# Reading an antibody interface on an acyl carrier protein

The surface this antibody Fv covers is a patchwork of helices and loops, with nonpolar side chains set among polar and charged ones. It belongs to an acyl carrier protein from Hyphomicrobiales.

Target: MQLYDVVAGVLKIDPSDLCEQSNALNTPNWDSLRHIELMLAVETTFGANFSMAEMVSMQDLGDMRKLLEVKGVKFDDSEPIRLSA

Starting design: VH: EVQLVESGGVVVQPGGSLRLSCAASGFTFSRNLMSWVRQAPGKGLEWVSLISWNEGFAYYADSVKGRFTISRDNSKNSLYLQMSSLRAEDTALYYCASISLEIEEGEIDVMAVWGKGTTVTVSS VL: DIQMTQSPSSLSASVGDRVTITCQASQVIRYFLNWYQQKPGKAPKLLIYDASNLLTGVPSRFSGSGSGTDFTFTISSLQPEDIATYYCQQDYKAPLTFGPGTKVDIK

Folding the sequences together gives this model.
């Protein structure tokens, strides 16, 4: 499973436009409603759950990936991790 | 030293307005979730409001919705609570709180910082 | 809104006793339950995050467990400095809500 594909699917953008620093301030279509949809999609896809504090404290997708890893999600080496856009 | 210092609590009449401030020092303010929690005399804790690091999300307890507005100024390391239409039941000690989640080496490190509070009294 | 209840409302115990406090949510909150300690005249202090994770610097005599709607907070050996009111708090959904508190005294 690839994080960028899940996020891009909800936001209706190209996954190649995402990086670890992508967030609601710098990413098209990422408003508060889509954020809720995105969080639900991530929870469903990866079998994880977020608290309110976790949901609203994340700075970017890099934080989301780290949090998912702490929750036991394993990302394979096939996803091209981009540190910046 | 990590510190939150609330100010602005005074005696005010019912229907009045008041702005509380919270000054942060000793940590990176611009990355923290900030919250207001109040405690009426002799009562338990009541969450009032929270605001995200980028102000994109603000949430309120039902008891204060439409009357209170949370805001932050990251350039001044400050959190605010604008209160209006104050009622006797808003009388409380108001705490400022900061929650941060640091994710390092596959672990979540949670830091919670609370101020000492500022007292708001709504009385005629 | 998610209502939180705690039991008991107060207790007295001897130094060295095991103390157990329960917390119940009115709807499923998974494991998103925090425990706070408030000593008389002081600000609250977060002890336990996500039902069971102790914050750094919290003594190991404190523990928490549970998920869903039913949660337990335990002090394995009560110490004089543990005199406080203990609050559970859910942070699964806004509005965030605290339990009514459990006052713990030494008899």
């Amino acid at each position: 499973m690839q994080l960028y594909d899940v996020v891009a699917g909800v936001l209706k953008i190209d996954p190649s436009d995402l990086c670890e620093q992508s967030n609601a301030l710098n990413t098209p279509n990422w408003d508060s409603l889509r954020h809720i949809e995105l969080m639900l999609a991530v929870e469903t896809t990866f079998g994880a759950n977020f608290s309110m504090a976790e949901m609203v404290s994340m700075q970017d997708l890099g934080d989301m990936r780290k949090l998912l890893e702490v929750k036991g999600v394993k990302f394979d080496d096939s996803e091209p991790i981009r540190l910046s856009a | 030293e990590v510190q939150l210092v609330e100010s602005g609590g005074v005696v005010v009449q019912p229907g009045g307005s008041l702005r509380l401030s919270c000054a942060a020092s000793g940590f990176t303010f611009s990355r923290n979730l900030m919250s207001w929690v109040r405690q009426a005399p002799g009562k338990g804790l009541e969450w009032v409001s929270l605001i995200s690091w980028n102000e994109g999300f603000a949430y309120y307890a039902d008891s204060v919705k439409g009357r209170f507005t949370i805001s932050r100024d990251n350039s001044k390391n400050s959190l605010y609570l604008q209160m209006s239409s104050l009622r006797a039941e808003d009388t409380a000690l108001y705490y400022c709180a900061s929650i941060s989640l640091e994710i390092e080496e596959g672990e979540i490190d949670v830091m919670a910082v609370w101020g000492k509070g500022t007292t708001v009294t709504v009385s005629s | 809104d998610i209502q939180m209840t705690q039991s008991p409302s107060s207790l007295s115990a001897s130094v060295g006793d095991r103390v157990t406090i329960t917390c119940q949510a009115s709807q499923v909150i998974r494991y998103f339950l925090n425990w706070y300690q408030q000593k008389p005249g002081k600000a609250p202090k977060l002890l336990i995050y996500d039902a069971s994770n102790l914050l750094t610097g919290v003594p190991s005599r404190f523990s928490g467990s549970g998920s869903g709607t039913d949660f337990t907070f335990t002090i394995s050996s009560l110490q004089p400095e543990d005199i406080a009111t203990y609050y559970c708090q859910q942070d699964y959904k806004a509005p965030l809500t605290f339990g009514p508190g459990t006052k713990v005294d030494i008899k």

All structures and changes in binding here come from computation, not experiment. Numbering runs sequentially along each chain, without an antibody numbering scheme. Binder residues are marked heavy or light; unmarked residues are the target's. Each variant is compared with the reference, the best design so far.

## Heavy Arg31→Tyr, Gly106→Leu, Glu107→Gly; light Phe32→Val

Do these swaps do anything to predicted binding?

Result: Yes, they weaken it greatly.

No reliable pose emerges. In the reference, heavy Arg31 holds Gln59, heavy Gly106 and Glu107 graze Val70, and light Phe32 covers the Asn49–Ser51 loop. Valine may be too small to replace that ring, but no swap is isolated.

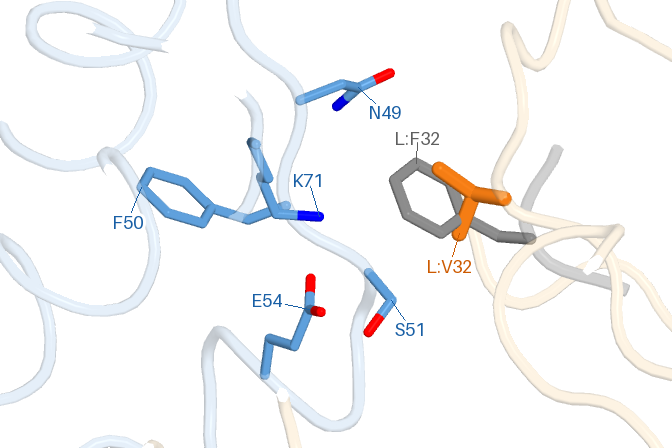
Light Phe32→Val near Asn49, Phe50 and Ser51, with the old side chain gray, the new orange and target residues blue. Each close-up shows one of several predicted models, with close polar atoms joined by dashes; the text goes by what most predictions agree on, which may be fewer bonds.

## Heavy Leu33→Glu, Leu50→Ser, Ile103→Asp; light Phe32→Tyr

Is this combination predicted to favor binding?

Result: No, it is strongly unfavorable.

The model cannot place this variant confidently. Heavy Leu33 lay against Ala53 and Val56, and heavy Ile103 against Lys66 and Leu67. Putting acids on these largely nonpolar patches plausibly costs more than it repays.

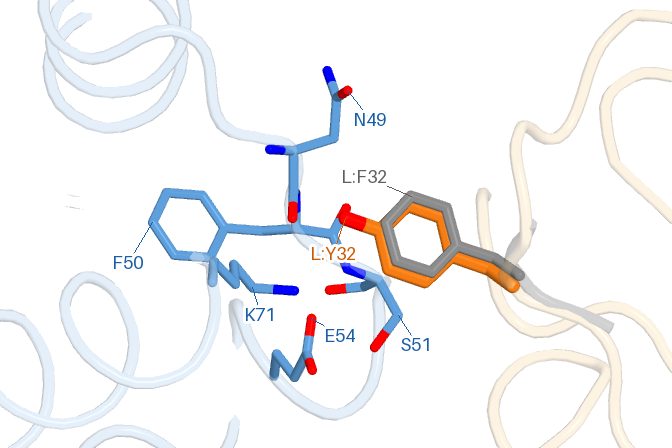
Light Phe32→Tyr, overlaid on the reference pose, near Asn49, Phe50 and Ser51.

## Heavy Leu101→Ile, Ile103→Tyr; light Phe32→Tyr, Ala94→Glu

Is modelled binding worse or better here?

Result: Worse.

Light Tyr32 adds a hydrogen bond to the Asn49 backbone, heavy Ile101 reaches Ala53, and heavy Tyr103 keeps Lys66 and Leu67. However, heavy Ile108 loses Leu67, and light Glu94 brings a charge against nonpolar Met52. Either could offset the gains.

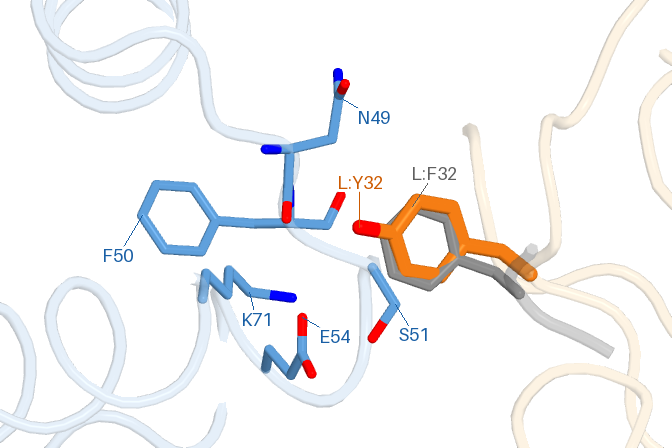
Light Phe32→Tyr beside Asn49, Phe50 and Ser51.

## Heavy Gly56→Met

Does methionine make the binder less effective in the prediction?

Result: No, more effective. This variant becomes the reference.

The glycine in CDR-H2 made no steady contact. Methionine reaches Ala24, Asp31, Ser32 and His35, where loops meet a helix. Its flexible side chain probably fills unused space. Heavy Phe57 also gains Ile36, and light Asp91 forms a backbone hydrogen bond with Ala53, although heavy Leu33 loses Ala53 and heavy Leu101 loses Glu54.

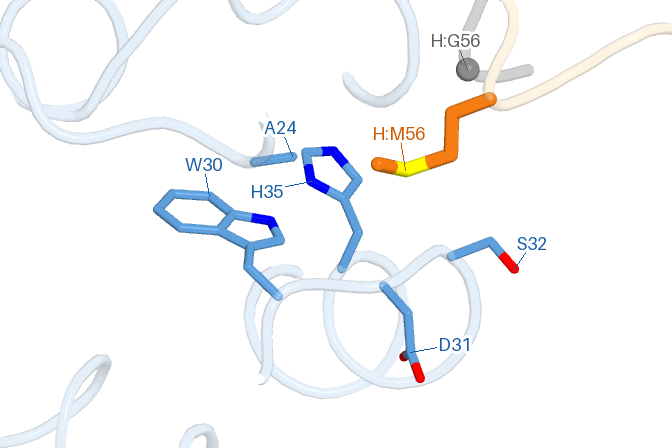
Heavy Gly56→Met among Ala24, Asp31, Ser32 and His35.

## Heavy Leu33→Arg; light Arg30→Leu

Does this pair weaken the computed interaction?

Result: Yes, severely.

There is no trustworthy pose to inspect. Heavy Leu33 rested on Val56, a poor partner for a bulky charge, while leucine cannot reproduce light Arg30's hydrogen bond to Asn49. Either mismatch could be responsible.

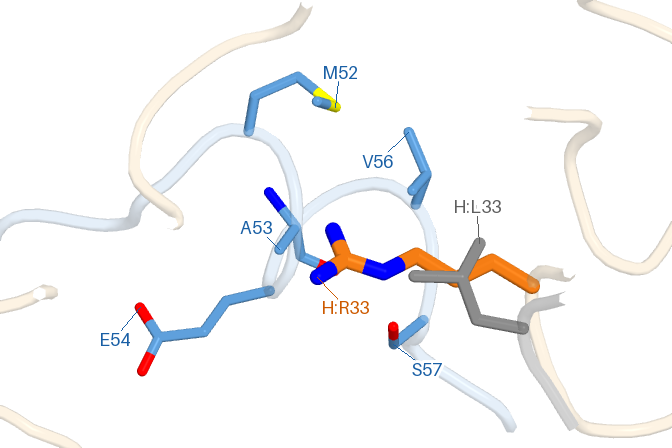
Heavy Leu33→Arg, overlaid on the reference pose, near Ala53, Val56 and Ser57.

## Heavy Arg31→Lys, Ile103→Tyr

Is the target expected to be held less tightly now?

Result: No, more tightly. Both swaps enter the reference.

Heavy Lys31 preserves the packing and backbone hydrogen bond with Gln59. In CDR-H3, heavy Tyr103 extends along the helix to Asp63 while keeping Lys66 and Leu67, and heavy Trp53 gains Ser57. The broader ring may help, but it is not tested alone and appeared earlier in a losing combination.

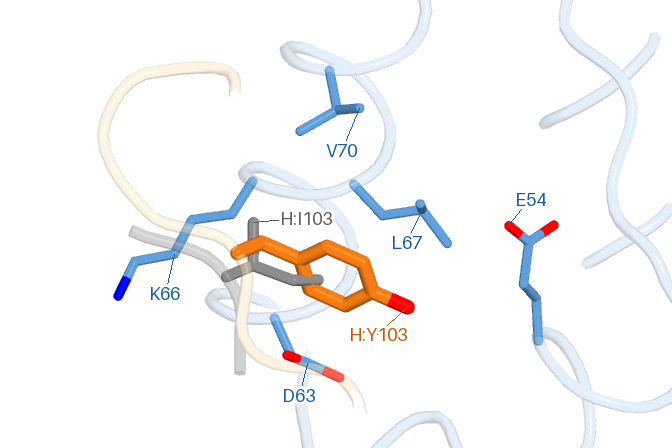
Heavy Ile103→Tyr beside Asp63, Lys66 and Leu67.

## Heavy Ser52→Gly; light Tyr92→His

Do these swaps affect predicted binding at all?

Result: Yes, they weaken it.

Heavy Gly52 only brushes Val56, where serine packed, and light His92 loses the backbone hydrogen bond with Met52. Heavy Lys31 also loses its bond to Gln59. New heavy Trp53 contacts apparently fail to compensate.

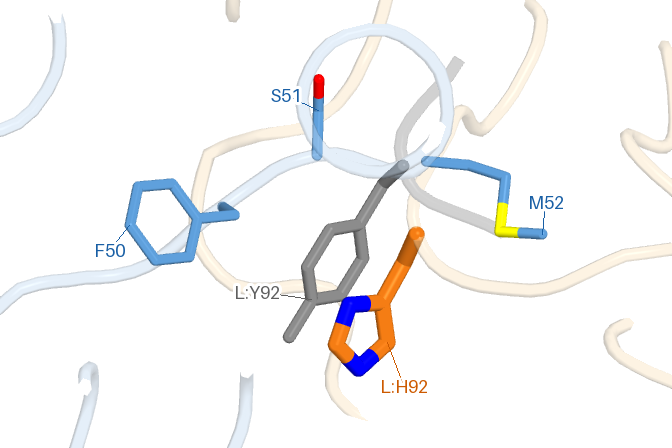
Light Tyr92→His near Phe50, Ser51 and Met52.

## Light Ala94→Val

Would you expect valine here to favor binding?

Result: It is predicted to be neutral, so the reference stands.

Both side chains merely skim Met52, suggesting that the extra bulk finds little to grip. Some contacts elsewhere drop away without evident cost.

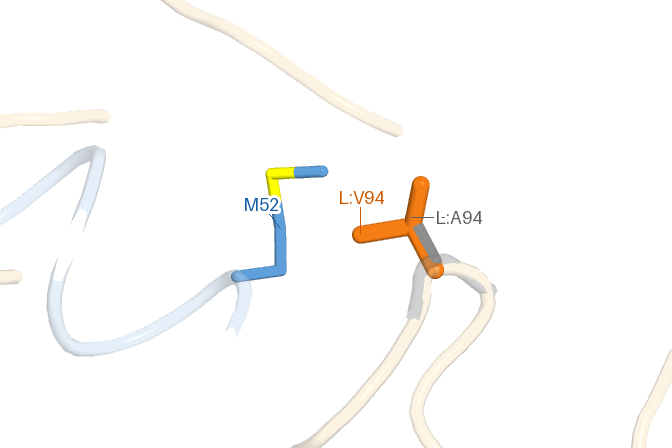
Light Ala94→Val near Met52.

## Heavy Phe57→Glu; light Phe32→His

Is computed binding worse or better with this pair?

Result: Much worse.

Heavy Glu57 hydrogen-bonds to His35 but gives up the ring's packing on Ser32, His35 and Ile36. Light His32 bonds to Asn49 but leaves Phe50. New polar bonds seem a poor exchange for broad nonpolar contact.

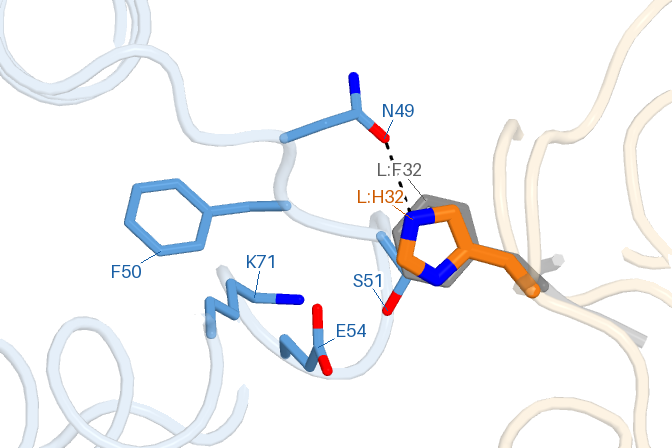
Light Phe32→His beside Asn49, Phe50 and Ser51.

## Light Leu55→Gln

Does glutamine make the modelled binder less effective?

Result: No, about equally effective, and the reference stays.

Neither residue at this CDR-L2 position steadily touches the target, which likely explains why polarity matters little.

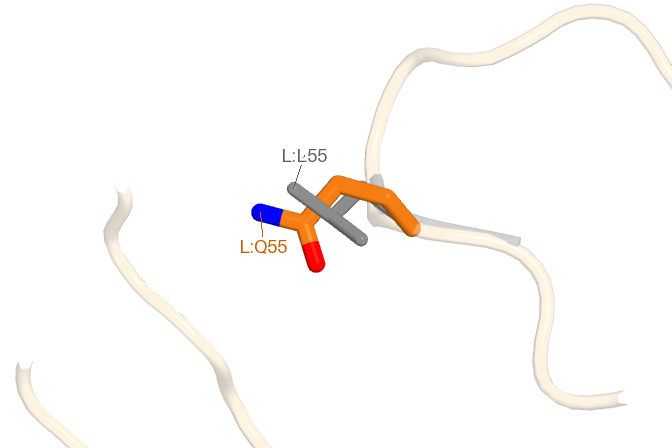
Light Leu55→Gln, with no target residue close enough to draw.

## Heavy Asn54→Glu, Gly106→Ser; light Asp50→Val, Leu96→Val

Do these swaps weaken the predicted interaction?

Result: Yes, greatly.

Light Val50 removes a like-charge pairing with Glu54, and heavy Ser106 stays peripheral. However, the shorter light Val96 nearly loses Met52, and heavy Glu54 puts a charge against Leu25. These may contribute, though the contacts do not clearly explain so large a drop.

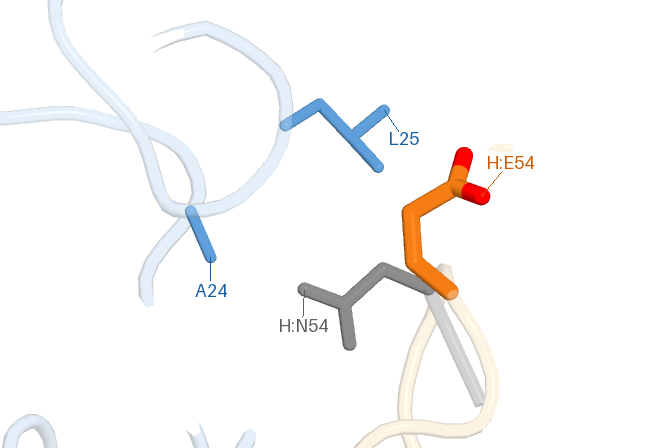
Heavy Asn54→Glu near Ala24 and Leu25.

## Heavy Lys31→Arg, Ser52→Asn

Will the model hold the target less tightly after this pair?

Result: No, about as tightly. The reference is unchanged.

Heavy Arg31 adds a hydrogen bond to Gln59, heavy Asn52 adds one to the Val56 backbone, and heavy Trp53 loses Ser57. Such bonds may only replace those the polar groups made with water.

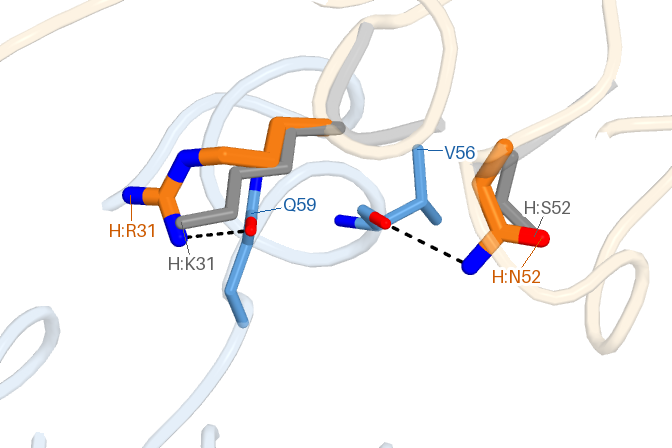
Heavy Lys31→Arg and Ser52→Asn with Gln59 and Val56.

## Heavy Glu55→Ser; light Leu55→Gln, Ala94→Val, Leu96→Phe

Does this set change predicted binding?

Result: Yes, it strengthens it. All four swaps join the reference.

In CDR-L3, light Phe96 covers both Met52 and Ala53, where leucine reached only Met52; heavy Leu50 and Tyr59 give up Met52. Light Gln55 and Val94 were each neutral alone, making the ring a plausible contributor. Heavy Ser55 makes no steady contact, but removing a charge there could also matter.

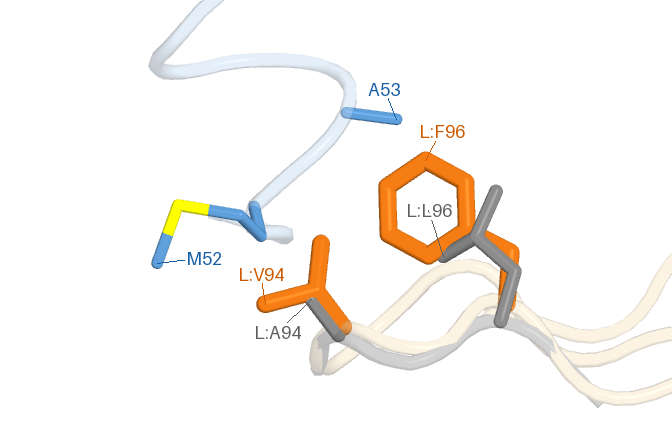
Light Leu96→Phe and Ala94→Val near Met52 and Ala53.

## Heavy Ser52→Thr; light Phe32→Thr

Are two threonines predicted to favor binding?

Result: No, they are highly unfavorable.

Heavy Thr52 still meets Val56, although heavy Phe57 loses that contact. Light Thr32 keeps Ser51 but loses Phe50. Losing the packing between the two aromatic residues is a plausible cause, though it is not isolated.

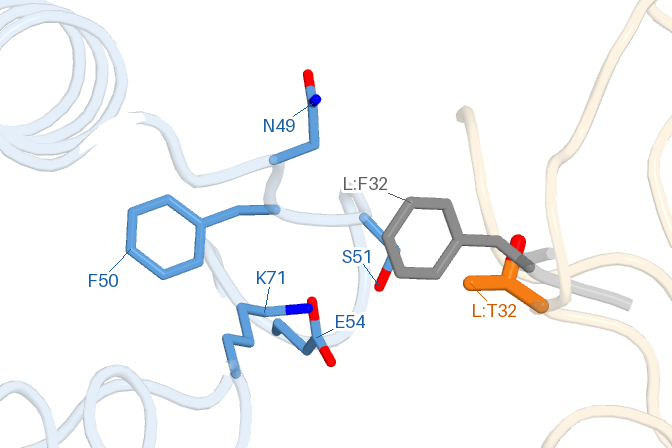
Light Phe32→Thr near Asn49, Phe50 and Ser51.

## Heavy Ile99→Glu, Tyr103→Glu, Ile108→Arg; light Tyr92→Asn

Is expected binding worse or better with these swaps?

Result: Worse.

Heavy Glu103 only grazes Lys66, abandoning tyrosine's stretch from Asp63 to Val70. Heavy Arg108 trades Val70 for a salt bridge with Glu54, but sits near the like-charged Lys71, which loses its bond to light Tyr31. Heavy Glu99 makes no steady contact, and light Asn92 keeps the backbone bond to Met52. Lost helix packing probably outweighs the new charge pairing.

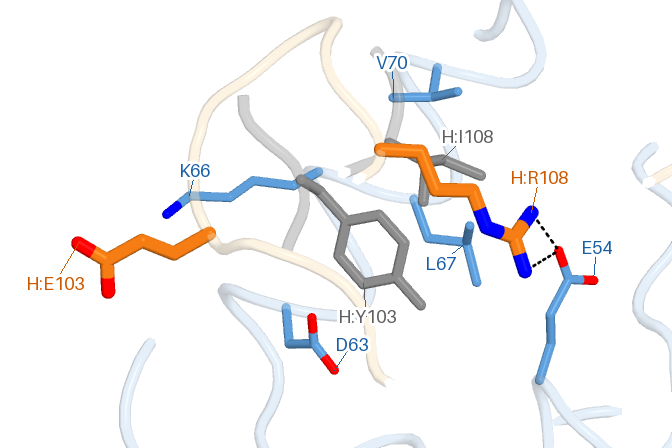
Heavy Tyr103→Glu and Ile108→Arg among Glu54, Lys66, Leu67, Val70 and Lys71.

## Light Tyr92→Leu

Does leucine reduce the binder's predicted effectiveness?

Result: No, it is about the same, and the reference holds.

Packing on Ser51 disappears, but the backbone hydrogen bond with Met52 survives. That bond may matter more than the ring.

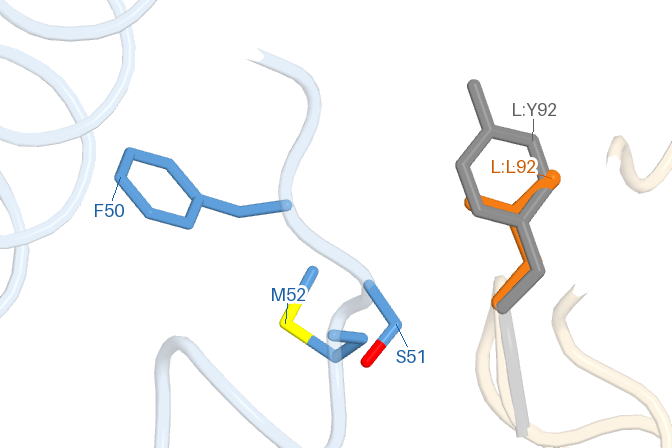
Light Tyr92→Leu near Phe50, Ser51 and Met52.

## What this target wants

The best design carries heavy Arg31→Lys, Glu55→Ser, Gly56→Met and Ile103→Tyr, with light Leu55→Gln, Ala94→Val and Leu96→Phe. It is predicted to bind far better than the start, with a confidently modelled interface.

Final design: VH: EVQLVESGGVVVQPGGSLRLSCAASGFTFSKNLMSWVRQAPGKGLEWVSLISWNSMFAYYADSVKGRFTISRDNSKNSLYLQMSSLRAEDTALYYCASISLEYEEGEIDVMAVWGKGTTVTVSS VL: DIQMTQSPSSLSASVGDRVTITCQASQVIRYFLNWYQQKPGKAPKLLIYDASNLQTGVPSRFSGSGSGTDFTFTISSLQPEDIATYYCQQDYKVPFTFGPGTKVDIK

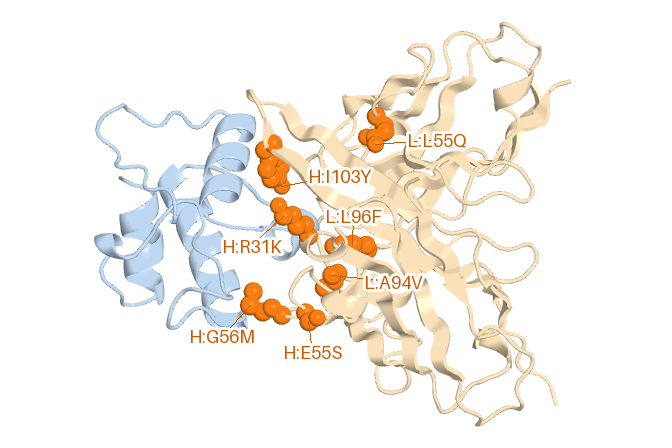
The final complex, with the target pale blue, the binder pale orange and side chains that differ from the start as orange spheres.

The predictions favor broad packing by nonpolar and aromatic side chains. Heavy Met56, the only gain traced to a single swap, joins heavy Phe57 around Ser32 and His35. Heavy Trp53 covers Leu25 and Gln59, heavy Leu33 meets Val56, and heavy Tyr103 and Ile108 lie along the Asp63–Val70 helix. Light Phe32 covers Phe50, while light Phe96 covers Met52 and Ala53.

Polar anchors complete the favored interface: heavy Lys31 with Gln59, heavy Glu104 with Lys66, light Arg30 with Asn49, light Tyr31 with Lys71, and the backbones of light Asp91 and Tyr92 with Ala53 and Met52. Light positions 55, 92 and 94 tolerate the single swaps tried.

The predictions disfavor charges at heavy 33, 57 and 103, replacing light Phe32, and shrinking light 96. Each warning comes from combined swaps, but together they argue against trading packed surface for an extra hydrogen bond or salt bridge.